Side-chain changes in a minibinder against ribosomal protein uL23

The target was bacterial large ribosomal subunit protein uL23: MNPNDIIIRPVISEKSTLMMEDNKYVFKVATNANKHTVKMAIKEIFGVVPEKVNIINVRGKNRRLRYRVGKKAAWKKAIVTLKAGDKIQIFEGQ

The starting design was a helical minibinder of 92 residues: SKEALKKLFKKMREIRKKAKEGKLDVEKDAEEAAEILRLLPEDVGKEMLKEMKEYLRKLKEGADPDDEDLKEEIKDAISDIIFKYMKKLLQQ

A model of the two together, with the target as the first chain:
Amino acid sequence: MNPNDIIIRPVISEKSTLMMEDNKYVFKVATNANKHTVKMAIKEIFGVVPEKVNIINVRGKNRRLRYRVGKKAAWKKAIVTLKAGDKIQIFEGQ
Amino acid sequence: SKEALKKLFKKMREIRKKAKEGKLDVEKDAEEAAEILRLLPEDVGKEMLKEMKEYLRKLKEGADPDDEDLKEEIKDAISDIIFKYMKKLLQQ
């Protein structure tokens, strides 16, 4: 399984930014992702092994009556918890 | 850095509060945002400052600071800039 196909993009919000203080990082992930595939993808992409991964299924909406067909598709969110001392370099620099 | 993002979101919350109270000072708030954004890589900071100035302009023009679409729009813009930077670092 290709790690770049599992991690779609970071989720950046006020809440997710505050979670980084607790070594928790939020990503949008592929709908077929699970804890194991996300853990391996983070290891391959960022070189760290997460302590914990929580998967959250975000419900989609059908919005044909609002002119936004398919915009609110269901998606998966992964909350990745790192051990103290580990980092994801895009948030810390090299 | 995560510290810069934390400060940016705190500043955005402050900006929304000022807008609701009618106390928004676009020049001062843009300068304060620029100072925070200097903590990021130069190209990332410049892109985010452009988005922050647009956000401030919309609020100055009377956009509702509690509008969920506006809040989502700025969050999406920030996420896209971070994603673009991530892709450059990974050369993907």

The site ran from the target's I8–P10 strand, through the V11–S13 loop, into the helix bearing E14, T17 and E21, and took in a hydrophobic patch of I45, F46, I90 and F91. The binder met it with helices 1 and 4. All structures and binding outcomes described here are predictions, with no experimental measurement behind them.

The first step, I78V with S79M, was computed to be unfavorable. Both original helix 4 residues lay against target I12, and binder S79 also hydrogen-bonded to its backbone. The variant could not be placed reliably. Methionine cannot replace that hydroxyl and valine has less reach than isoleucine, so either change may have been responsible.

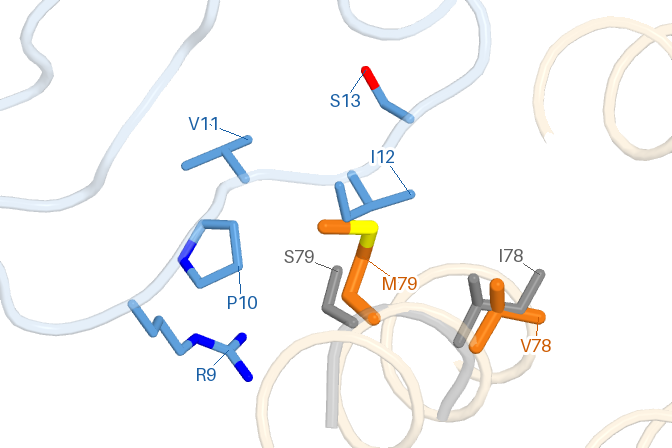
I78V and S79M overlaid on the earlier pose near target R9 to S13, with old side chains gray, new ones orange and target residues blue. Only one of the repeated predictions is pictured each time, with dashes for its possible hydrogen bonds; a bond that most other predictions lack is treated as absent in the text.

S1F left predicted binding about the same. The binder's N-terminal serine had only grazed target F91, whereas phenylalanine rested on both I90 and F91. The added contact brought no evident benefit, and serine stayed.

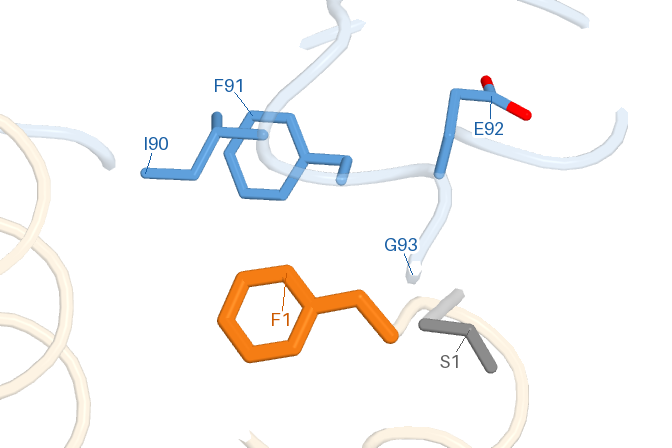
S1F beside target I90, F91, E92 and G93.

Pairing K6R with M86L was computed to be neutral. Binder K6 had packed and formed a salt bridge with target E21, while arginine merely brushed target T17. Leucine at 86 held on to target F46 and I90 but not P10, and binder L89 slipped off target I90. These contacts seemed to have some slack, and neither change was kept.

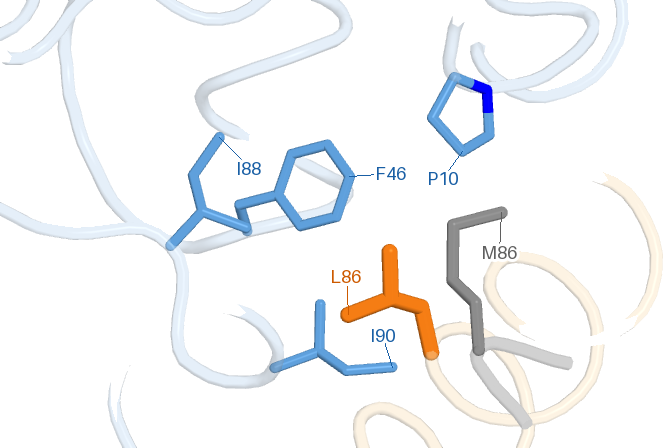
M86L among target P10, F46, I88 and I90.

With F9E, the binder was predicted to bind more weakly. The ring of F9 had reached from helix 1 across target I12, S13, E14 and T17, and the variant gave no dependable model of the complex. Glutamate probably gave up that broad packing while bringing a like charge close to target E14.

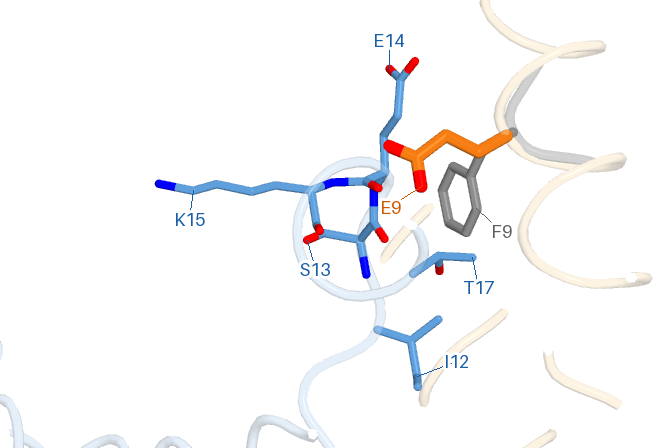
F9E superimposed on the earlier pose, with target I12, S13, E14 and T17.

The next step combined K6R and F9S and was computed to be unfavorable. No trustworthy pose emerged to show what became of the bridge to target E21 or the packing around target I12. Since K6R had been tolerated in another pairing, suspicion fell on serine, which is far too small to cover the surface under the ring.

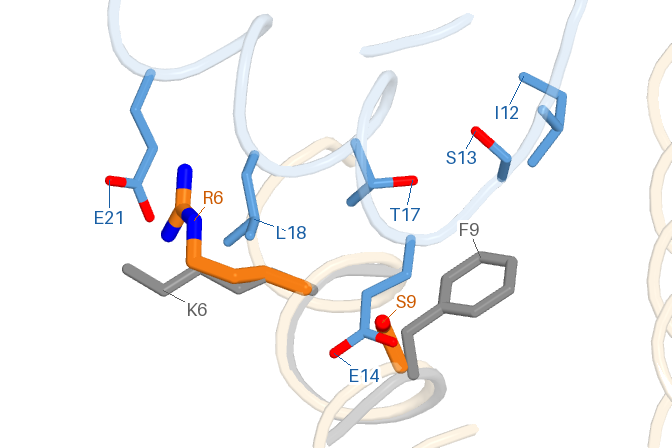
F9S and K6R laid onto the earlier pose, near target I12, E14, T17 and E21.

A variant carrying F9R and L90K was predicted to bind more weakly. It put charges in place of the ring over the target's I12 loop and the leucine against target I45, and its binding mode was uncertain. Lost hydrophobic packing was a plausible cause, though the two changes could not be separated.

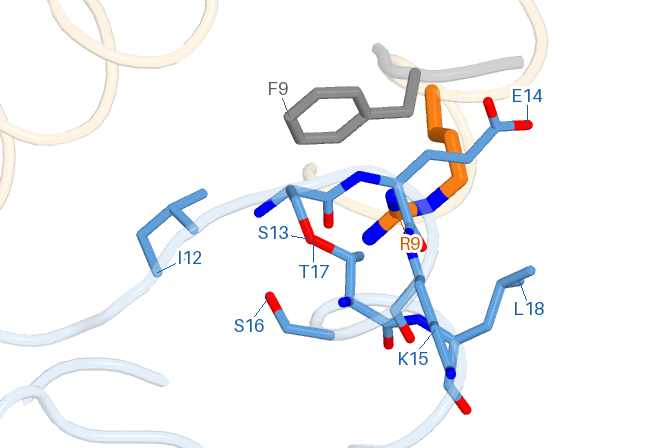
F9R overlaid on the earlier pose, alongside target I12 through L18.

I82L made no appreciable difference to predicted binding and was not retained. Leucine sat on target I12 as isoleucine had, which presumably preserved what mattered there. Elsewhere, binder K6, M86 and L89 lost their packing against target E21, P10 and I90, respectively, at little apparent cost.

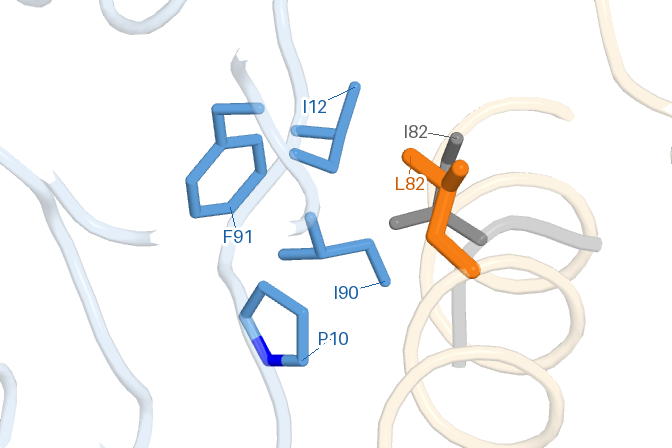
I82L with target P10, I12, I90 and F91.

Together, L89W and Q92L were computed to be neutral. Binder L89 had leaned on target I90, but tryptophan only skimmed target Q89, and binder position 92 made no lasting contact in either form. Binder K6 shifted its packing from target E21 to L18, binder L90 gained target F46, and binder K2 lost its backbone hydrogen bond to target F91. Gains and losses may have cancelled, and the start remained the best design so far.

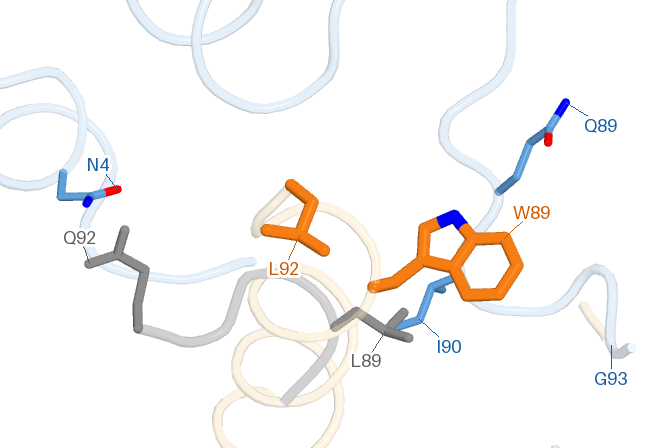
L89W and Q92L near target N4, Q89, I90 and G93.

The K75E variant was predicted to bind far more tightly and became the best design so far. Lysine at this helix 4 position had lain against target S13. Glutamate kept that contact and added a hydrogen bond to the backbone of target E14. E14 sits where the loop enters a helix, and exposed backbone NH groups at a helix start generally suit a carboxylate much better than an amine, which could explain the gain.

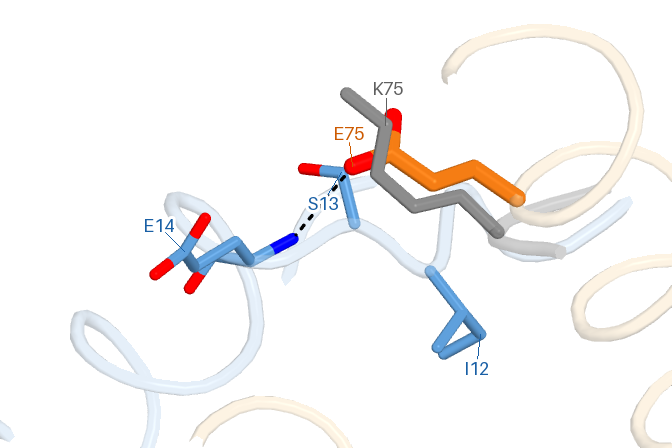
K75E next to target I12, S13 and E14.

Adding E3K and F83D was computed to be favorable, and both were carried forward. Binder position 3 had no persistent contact before or after. Aspartate at 83 lay against target R9 and P10, as phenylalanine had, and binder I82 picked up target P10. A negative charge beside the arginine was the likelier source of the gain, although no salt bridge appeared and E3K was not tested alone.

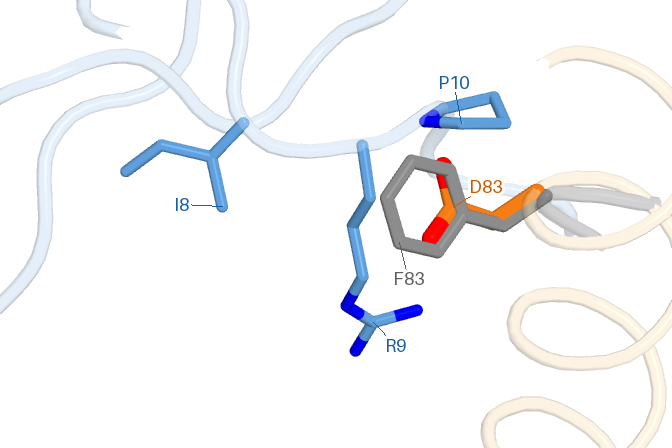
F83D against target I8, R9 and P10.

D83I, made alone, was computed to be strongly unfavorable. Isoleucine touched the same target residues, R9 and P10, so the contacts did not explain the drop. Taken with the previous step, it suggested that this spot preferred a carboxylate near target R9 to hydrophobic bulk.

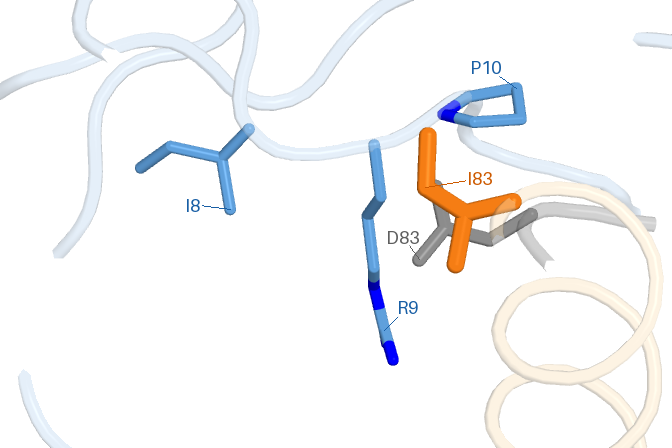
D83I against target I8, R9 and P10.

After F9N, the design was predicted to bind far more weakly. Asparagine still touched target E14 and made a hydrogen bond to T17, but it left target I12 and S13. A new polar bond apparently could not repay the loss of the ring's broad surface, in keeping with the other replacements of binder F9.

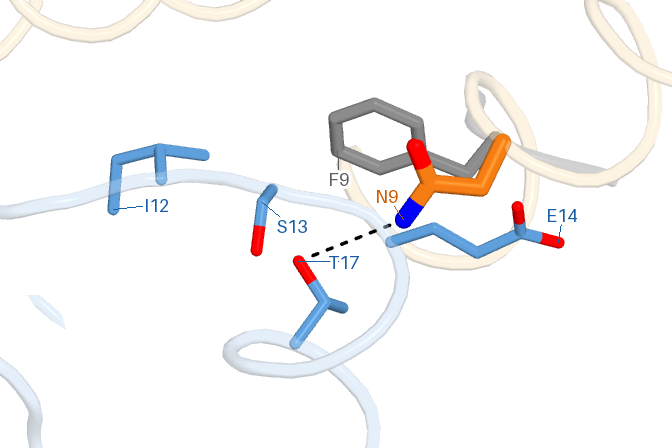
F9N with target I12, S13, E14 and T17.

Predicted binding was essentially unchanged by E72L. Binder E72 had formed a salt bridge with target K72, and leucine found no stable partner. Ion pairs open to solvent often contribute little, which may have been the case here. The glutamate stayed.

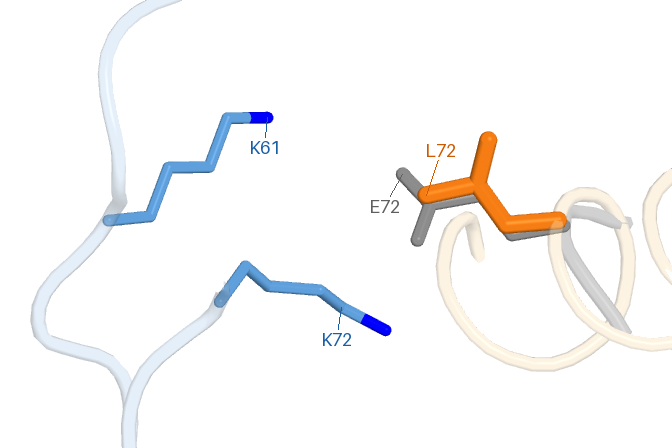
E72L near target K61 and K72.

The combination of E75F and D83Q was computed to be highly unfavorable. It removed the carboxylates facing target S13 and target R9 and P10, and the complex could no longer be modelled with confidence. Phenylalanine offers no comparable acceptor for a backbone NH, and glutamine lacks aspartate's charge, so both changes may have contributed.

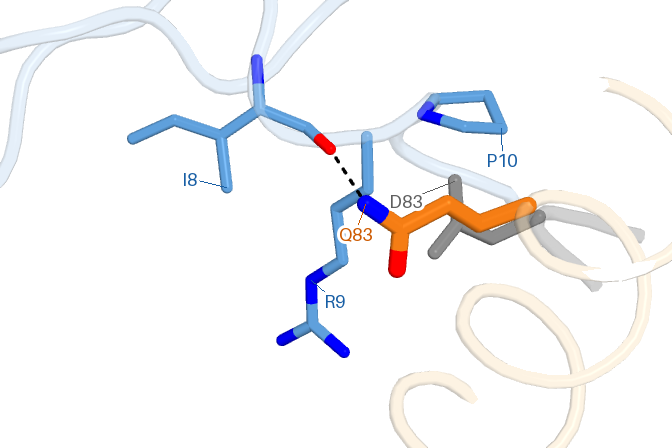
D83Q beside target I8, R9 and P10.

R16H was computed to be about neutral and was set aside. In the best design so far, R16 on helix 1 formed a salt bridge with target E14, while histidine made no consistent contact. Binder R13 was also within reach of that glutamate, perhaps making the bridge redundant.

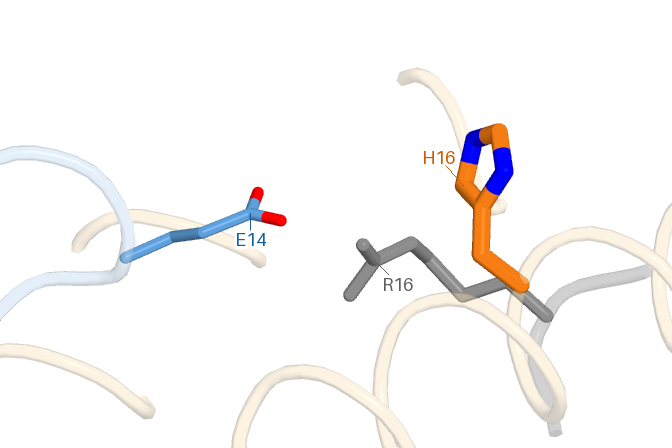
R16H and target E14.

With S1M and D80G, the binder was predicted to bind more tightly, and both changes were kept. Serine had only glanced off target F91, E92 and G93. Methionine packed against F91, and its backbone hydrogen-bonded to the target backbone from F91 through Q94. Meanwhile, glycine at 80 gave up a salt bridge to target R9 and scarcely reached it. Better pairing with the target's tail seemed the likelier cause, but neither change was isolated.

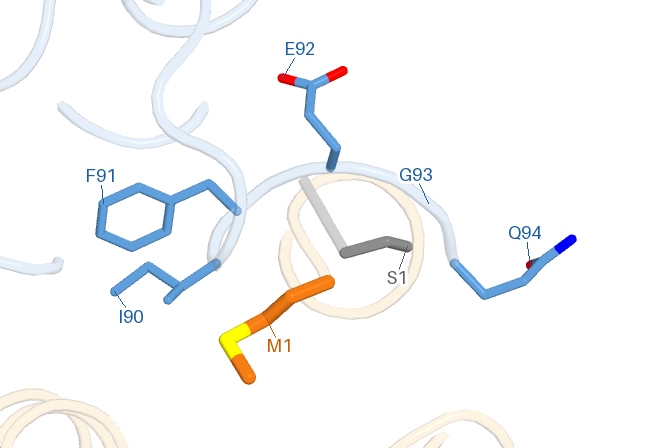
S1M along target I90, F91, E92, G93 and Q94.

The best design overall carried S1M, E3K, K75E, D80G and F83D and was predicted to bind far more tightly than the start: MKKALKKLFKKMREIRKKAKEGKLDVEKDAEEAAEILRLLPEDVGKEMLKEMKEYLRKLKEGADPDDEDLKEEIEDAISGIIDKYMKKLLQQ

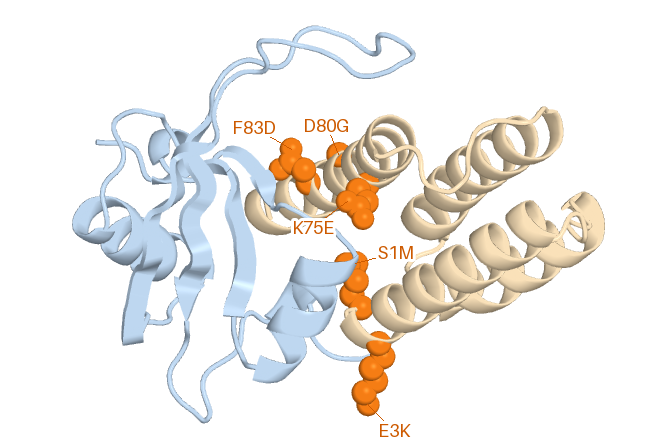
The whole final complex, with the target pale blue, the binder pale orange and side chains that differ from the start as orange spheres.

The predictions favored a binder built around the target's stretch from R9 to T17. On the binder, that meant phenylalanine at 9 spanning target I12 to T17, glutamate at 75 by the backbone of target E14, and aspartate at 83 beside target R9. With less certainty, since they were changed in pairs, the predictions also favored binder I78 and S79 against target I12, and methionine at 1 along the target's tail. Binder positions 6, 16, 72, 82, 86 and 89 tolerated the changes tried, even where a salt bridge was lost. The changes to avoid were small, polar or charged residues at 9, a hydrophobic residue at 83, and removing the carboxylates at 75 and 83 together.